Student: How does a binder grip a site where a small hydrophobic patch lies among arginines and acidic side chains? The target is a DUF5830 family protein from Haloarchaeobius, and the starting design is a 65-residue minibinder.

Target sequence: MDGQDERIELGVELLSKLEDPELSLADAMDRIEVVTRDPATVREILDTAVMRGVIEREDGVVQTTGSGFVSQTSDVVTREGDYECRRCGTGISTGHFIELEAGELGPFGSSCVRKVTGRE

Starting binder: NMIKKIKNLILKIKLIRKARKLGLTEDQIAIIVDELVTMTDAKKMEKHFNEHASYFLRLNAREAQ

The two are predicted to dock like this:
């Protein structure tokens, strides 16, 4: 089983759900880090996202085009437990999970999930 | 303008060489270069390079631990 294809789909879907209309390339890659840090996979996520019209890239800026869904709360669920935030490593009792068709990302603390999704 | 195109090409080559000296991998450089190939403004090219080379240097430092 090839996990790279799965990570590409996760990354592209994550980019489709971002609420920021515009990010620097570095900021976009920072979001993709929750999926993968492998530069070859990051590049394929970006290339695939452009090819599918999910983002546009120009002059080191990423324009998001796929942020038309109704509510971020429909893609983010919470669960009580003992977790470590996947983004910052902090211990948390409420885990926020991003539910994508390609898979689930998380757990995150409330501030980190907002940063990953671009919500307020 | 041919002179501006030549200066931009020289700058792009210089930035790629700098990225290699900084220890960026070819895959990381490719991400930076993907944007550089269409840029015509030297200030934008240097800003793009500095921002994203710095991002990869931080990433490489974390991965080395």
């Amino acid at each position: 089983m090839d996990g790279q294809d799965e990570r590409i789909e996760l990354g592209v879907e994550l980019l489709s759900k971002l609420e920021d209309p515009e990010l620097s390339l570095a900021d976009a890659m920072d979001r993709i880090e929750v999926v993968t840090r492998d530069p070859a996979t990051v590049r394929e996520i970006l290339d695939t996202a452009v090819m599918r019209g999910v983002i546009e890239r120009e002059d080191g800026v990423v324009q998001t085009t796929g942020s038309g869904f109704v509510s971020q709360t429909s893609d983010v669920v919470t669960r009580e437990g003992d977790y470590e935030c996947r983004r910052c490593g902090t211990g948390i009792s409420t885990g926020h999970f991003i539910e994508l068709e390609a898979g689930e990302l998380g757990p995150f603390g409330s501030s980190c999930v907002r940063k990953v999704t671009g919500r307020e | 303008n041919m002179i501006k195109k030549i200066k931009n090409l020289i700058l792009k080559i210089k930035l790629i060489r700098k990225a290699r000296k900084l220890g960026l991998t070819e895959d990381q450089i490719a991400i930076i270069v993907d944007e550089l190939v269409t840029m015509t403004d030297a200030k934008k090219m240097e800003k793009h390079f500095n921002e994203h080379a710095s991002y990869f240097l931080r990433l490489n430092a974390r991965e080395a631990q």

Tutor: All the structures and binding effects here come from computation, not measurement. On binder helix 2, Ile31 rests against target Leu25, Met29 and Val42, while Asp34 and Glu35 pair with target arginines. On binder helix 3, Tyr55 and Phe56 cover target Met29, with charged residues toward either end. Each variant is compared with the template, meaning the best design so far.

Student: Binder substitutions Ile31→Val, Asp34→Tyr and Glu63→Tyr: keep or toss?

Tutor: Toss; predicted binding worsens greatly, and no reliable complex emerges. Valine shortens the central hydrophobic side chain, while the tyrosines remove charges that pair with target Arg43, Arg57 and Arg37. Any of these losses could matter.

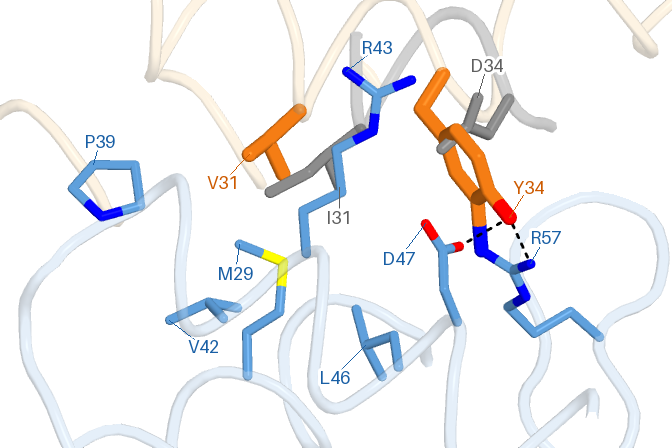
Ile31→Val and Asp34→Tyr near target Met29, Val42, Arg43 and Arg57, with old side chains gray, new ones orange and target residues blue. Dashes in these pictures mark polar contacts in a single prediction; the discussion ignores those that don't recur across predictions.

Student: Which label fits Asp27→Lys with Glu35→Asp: beneficial, detrimental or neutral?

Tutor: Strongly detrimental in the prediction, with the binder's placement uncertain. In the template, Asp27 lies against target Pro39 and Ala40, and Glu35 pairs with target Arg57. One substitution reverses a charge and the other shortens an acid, but this variant cannot separate them.

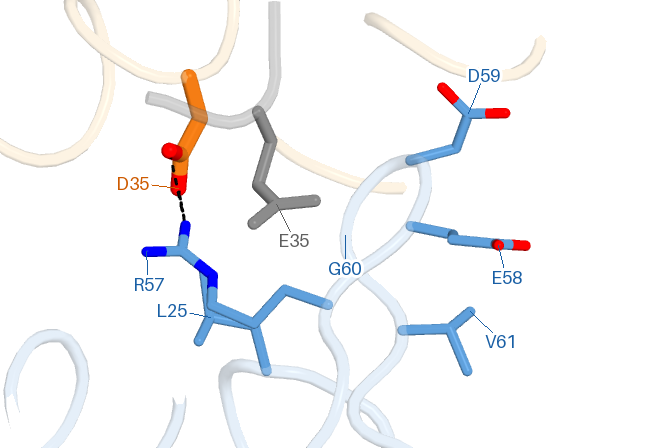
Glu35→Asp beside target Arg57, Asp59 and Gly60.

Student: Does binding survive Glu51→Asp, Tyr55→Phe and Glu63→Lys intact?

Tutor: No, it is predicted to weaken sharply, leaving no dependable pose. Phenylalanine lacks the hydroxyl with which Tyr55 hydrogen-bonds to target Glu33 and the Met29 backbone. Lysine puts a positive charge where an acid pairs with target Arg37. Both are plausible causes, whereas Glu51 only grazes target Ser24.

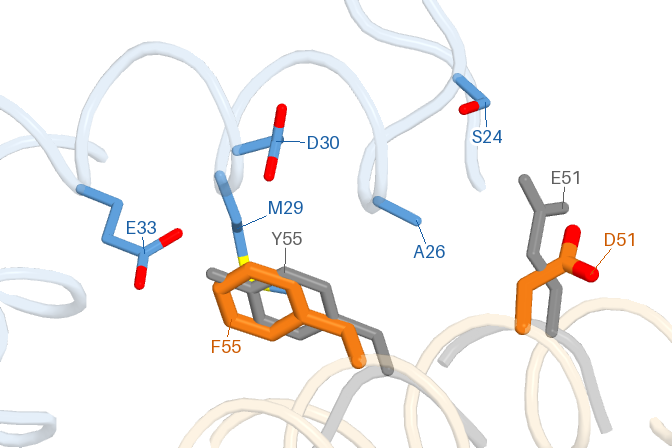
Tyr55→Phe and Glu51→Asp near target Ser24, Met29 and Glu33.

Student: How would you classify Thr25→Ser, Glu35→Asp and Glu63→Asp?

Tutor: Affinity-enhancing, as modelled, so all three enter the template. The shorter acids keep their salt bridges, Asp35 to target Arg57 and Asp63 to target Arg37, although position 35 gives up its hydrogen bonds to the target backbone. Loop residue 25 still only brushes target Pro39, and binder Tyr55 switches a hydrogen bond from target Glu33 to Asp30. These contacts don't clearly explain the gain.

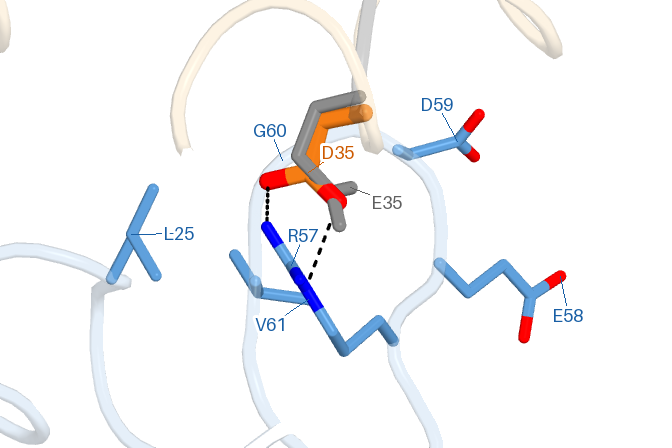
Glu35→Asp beside the target stretch from Arg57 to Val61.

Student: How does Gln28→Tyr with Asp63→Glu rank against the new template?

Tutor: Below it in predicted binding. Tyr28, on helix 2, reaches target Met29 as well as Pro39, but Glu63 touches target Arg37 without the salt bridge. Binder Asp34 also loses its bridge to target Arg43. The added packing may not repay the lost pairings, even with a new one between binder Asp27 and that arginine.

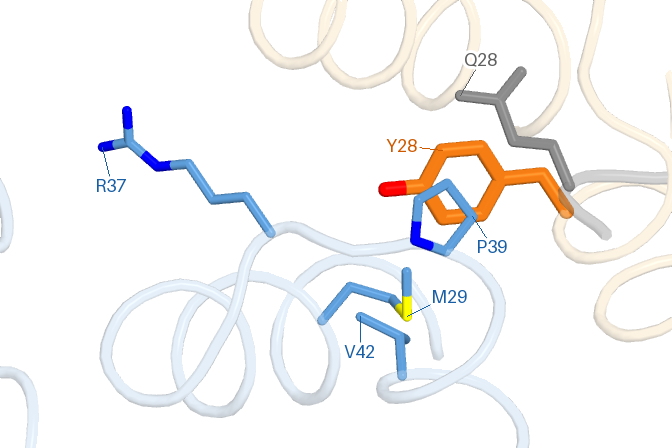
Gln28→Tyr near target Met29 and Pro39.

Student: Verdict on Asp27→Lys alone?

Tutor: Severely detrimental to computed binding, with no credible complex. Position 27 sits against target Pro39 and Ala40, near Arg43, so a positive charge is probably repelled. This could also account for the earlier loss alongside Glu35→Asp.

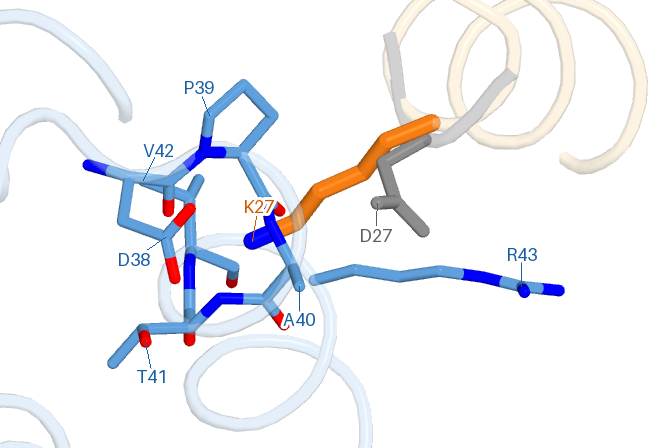
Asp27→Lys laid onto the template's pose, near target Pro39, Ala40 and Arg43.

Student: Ala30→Glu with Asp35→Glu: keep or toss?

Tutor: Toss; modelled binding is far worse. Glu30, on helix 2, adds a salt bridge to target Arg43, which alanine simply touches, and Glu35 regains hydrogen bonds to the target backbone. However, binder Asp34 loses its bridge to target Arg57, and binder Ile31 leaves target Leu25. New contacts may come at the expense of existing ones.

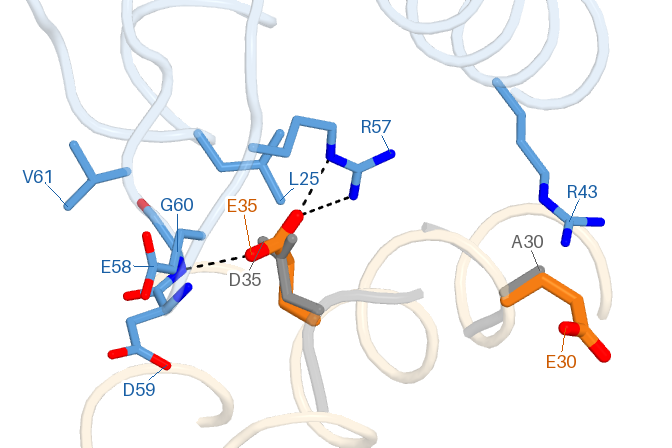
Asp35→Glu and Ala30→Glu near target Arg43, Arg57 and Gly60.

Student: What label would you give Gln28→Trp with Asp35→Glu?

Tutor: Detrimental, by a large predicted margin. Tryptophan extends from target Pro39 to Met29, and Glu35 keeps the bridge to target Arg57. Yet binder Ile31 and Asp34 both lose their polar links to that arginine, suggesting that helix 2 sits less favorably.

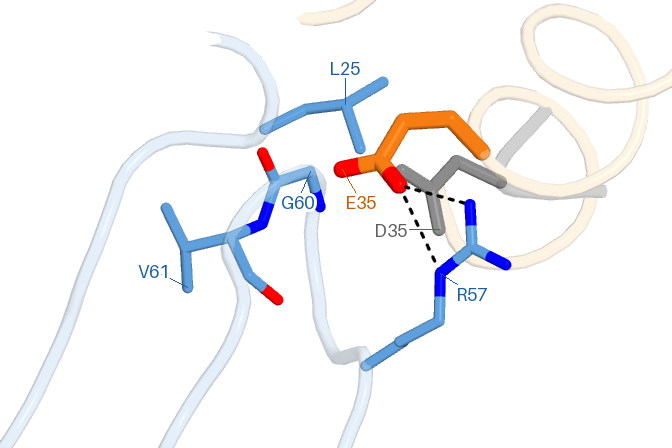
Asp35→Glu near target Leu25, Arg57, Gly60 and Val61.

Student: Does binding survive Met45→Ile?

Tutor: Yes, and it is predicted to improve, so Ile45 joins the template. Neither side chain at this helix 3 position makes lasting contact with the target, though neighboring Lys44 gains packing against target Asp59. The effect may be indirect, through the binder's own packing.

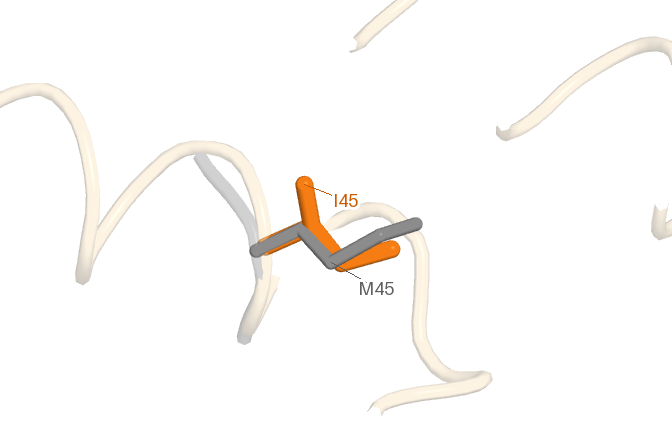
Met45→Ile, with no target residue close enough to be drawn.

Student: How would you classify Lys44→His with Arg62→Asn?

Tutor: Strongly affinity-reducing in the prediction. His44 hydrogen-bonds to target Asp59 where lysine forms a salt bridge, and Asn62 gives up arginine's bridge to target Glu33. Helix 3 thus loses a charge pair toward each end, the likely cause.

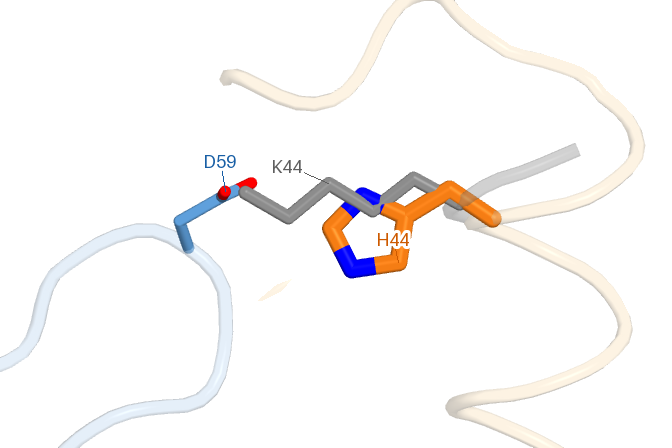
Lys44→His beside target Asp59.

Student: Where does the variant with Ile31→Pro, Asp34→Gln and Lys44→His rank?

Tutor: Far below the template in predicted binding, with no trustworthy pose. Proline probably distorts helix 2 where it meets the hydrophobic patch, while the other substitutions remove charges that pair with target Arg43, Arg57 and Asp59.

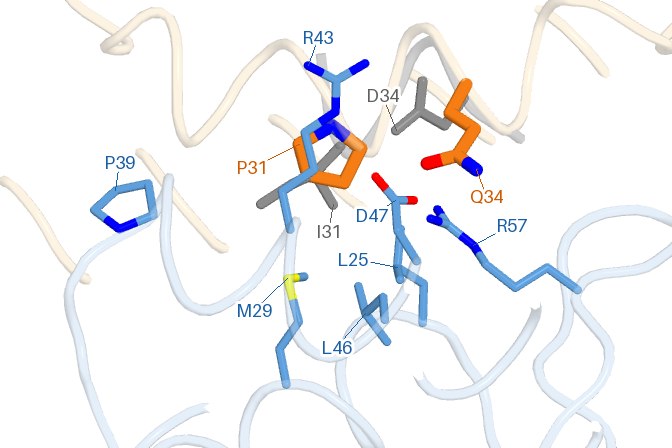
Ile31→Pro and Asp34→Gln laid onto the template's pose, near target Met29, Arg43 and Arg57.

Student: Verdict on Lys21→Arg with His52→Ser?

Tutor: Beneficial in the prediction, and both are carried forward. Position 21, on helix 1, has no persistent target contact either way. On helix 3, His52 lies against target Leu25 and Ala26 and hydrogen-bonds to the latter's backbone, whereas serine hardly reaches them. Meanwhile, binder Tyr55 trades its hydrogen bond to target Asp30 for ones to Glu33 and the Met29 backbone, and binder Asp35 gains one to target Gly60. A smaller residue may let its neighbors settle, but neither substitution is tested alone.

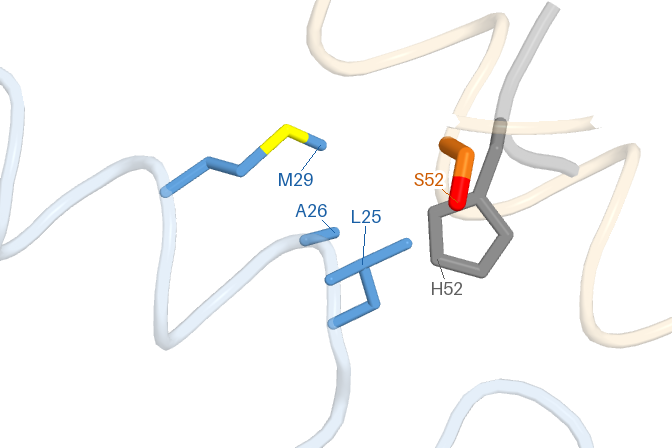
His52→Ser near target Leu25, Ala26 and Met29.

Student: Gln28→Leu: keep or toss?

Tutor: Toss; computed binding falls steeply. Both side chains touch target Pro39, but binder Ile31 shifts from target Met29 and Pro39 to Leu25 and Leu46, and binder Asp35 loses its hydrogen bond to target Gly60. These shifts don't readily explain so large a loss.

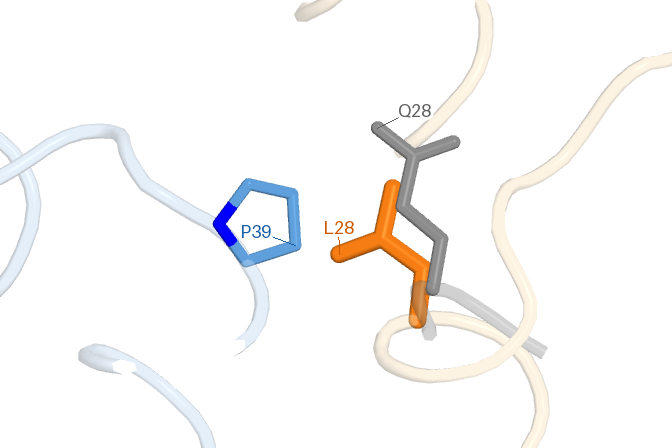
Gln28→Leu beside target Pro39.

Student: Which label suits Ser25→Thr, Ala30→Glu and Asp35→Glu?

Tutor: Neutral, as modelled, so the template stays. Glu30 again bridges to target Arg43 and Glu35 reaches the target Asp59 backbone, while binder Asp34 loses target Arg57. The same glutamates fare much worse in the earlier template, so context seems to matter, though residue 25 still only skims target Pro39.

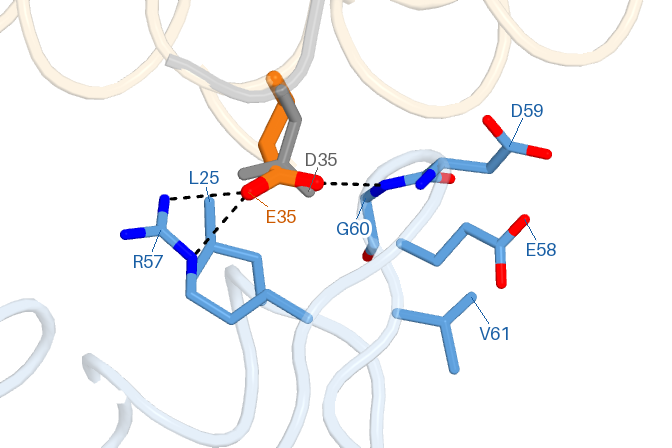
Asp35→Glu near target Leu25, Arg57, Asp59 and Gly60.

Student: Does binding survive Gln28→Met with Ala30→Gly?

Tutor: Yes, intact in the prediction, though neither is adopted. Methionine keeps the contact with target Pro39, while glycine mostly gives up that with target Arg43. Position 28 can apparently accept a flexible nonpolar chain, at least alongside Gly30.

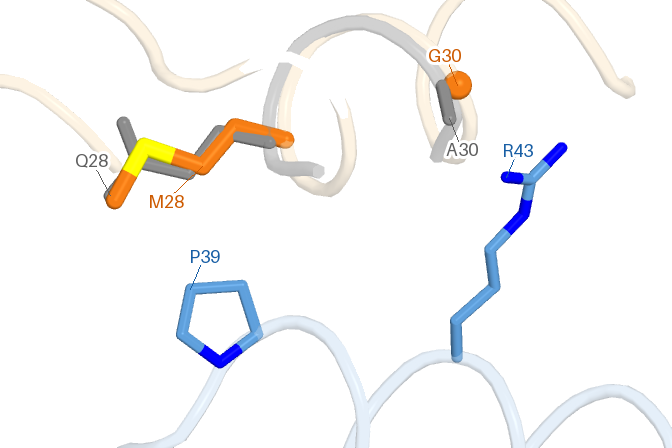
Gln28→Met and Ala30→Gly near target Pro39 and Arg43.

Student: How would you classify Asp27→Val?

Tutor: Neutral for predicted affinity, leaving the template unchanged. Valine rests against target Pro39 and Ala40 just as aspartate does, so the negative charge seems dispensable here.

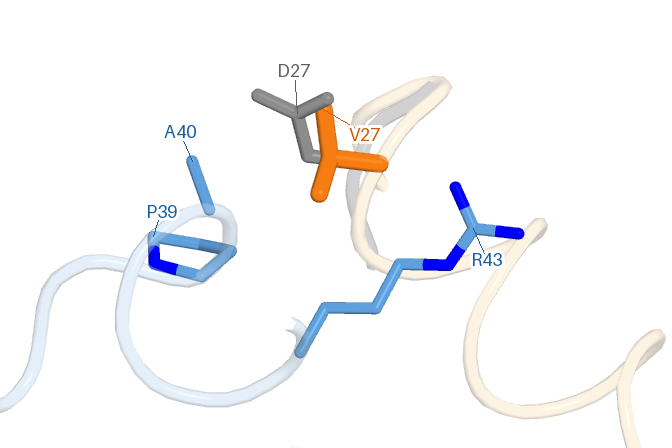
Asp27→Val near target Pro39, Ala40 and Arg43.

Student: How does the variant with Asp27→Glu, Glu51→Thr and Leu59→Met rank?

Tutor: Level with the template in computed binding, so it isn't retained. Glu27 keeps target Pro39 but loses Ala40, Met59 on helix 3 keeps target Arg37 but loses Glu33, and position 51 remains peripheral. These edge contacts appear forgiving.

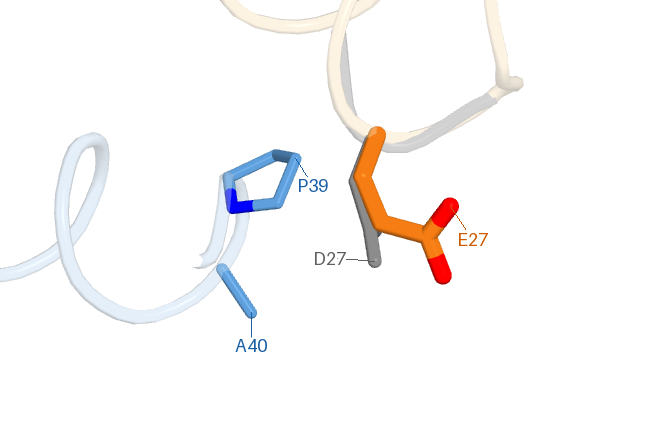
Asp27→Glu beside target Pro39 and Ala40.

Student: Verdict on Asp27→Arg, Gln28→Ile and Arg62→His?

Tutor: Highly detrimental in the prediction, with no convincing complex. Arg27 brings a positive charge near target Arg43, Ile28 puts a branched chain by target Pro39, and His62 removes the charged partner of target Glu33. All three may contribute.

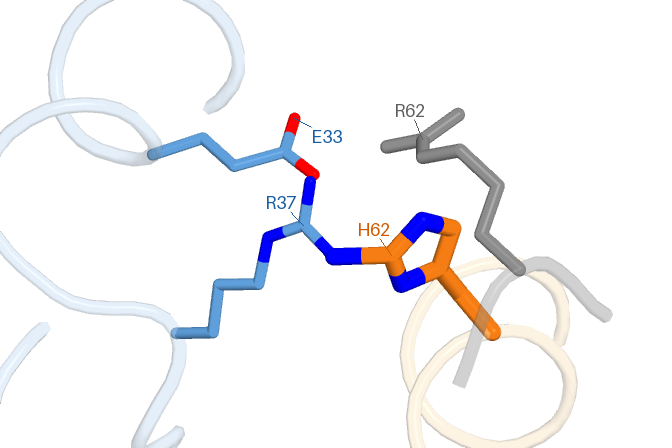
Arg62→His near target Glu33 and Arg37.

Student: Glu51→Ile with Arg62→His: keep or toss?

Tutor: Toss; predicted binding is much worse. Position 51 scarcely meets the target either way. His62 hydrogen-bonds to target Arg37 but loses the salt bridge to target Glu33. That bridge probably outweighs the cost of placing two arginines close together.

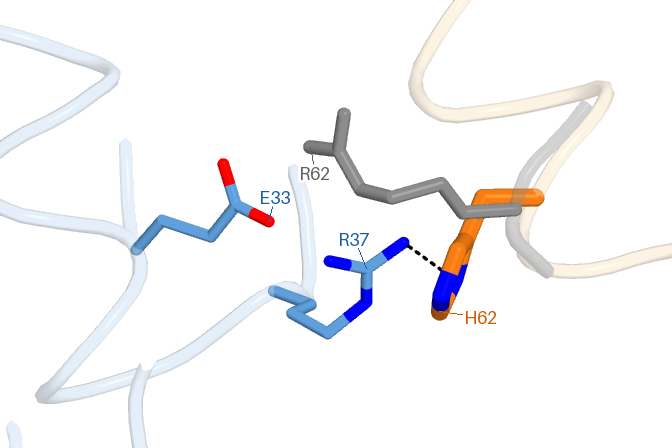
Arg62→His beside target Glu33 and Arg37.

Student: Which design comes out best overall?

Tutor: The template carrying Lys21→Arg, Thr25→Ser, Glu35→Asp, Met45→Ile, His52→Ser and Glu63→Asp. It is predicted to bind far better than the start, with a confidently modelled interface.

Final binder: NMIKKIKNLILKIKLIRKARRLGLSEDQIAIIVDDLVTMTDAKKIEKHFNESASYFLRLNARDAQ

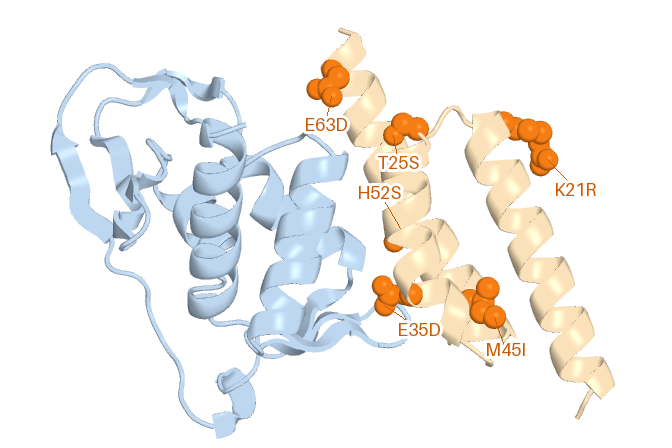
The final complex, with the target pale blue, the binder pale orange and side chains that differ from the start as orange spheres.

Student: What does this target want from a binder?

Tutor: The predictions favor a nonpolar center bordered by matched charges. Binder Ile31, Tyr55 and Phe56 cover the patch around target Met29, with the tyrosine hydroxyl adding hydrogen bonds. Binder aspartates at 34, 35 and 63 meet the target's Arg43, Arg57 and Arg37, while binder Lys44 and Arg62 pair with target Asp59 and Glu33. Ile45 helps from outside the interface, and a small residue at 52 is favored, at least together with Arg21.

They disfavor a positive charge at binder position 27 and leucine at 28. Variants with aromatics at 28, or replacements at 31, 34, 44, 55 or 62, also fare badly, though always with other substitutions present. Preserving the existing charge pairs looks more useful than adding contacts.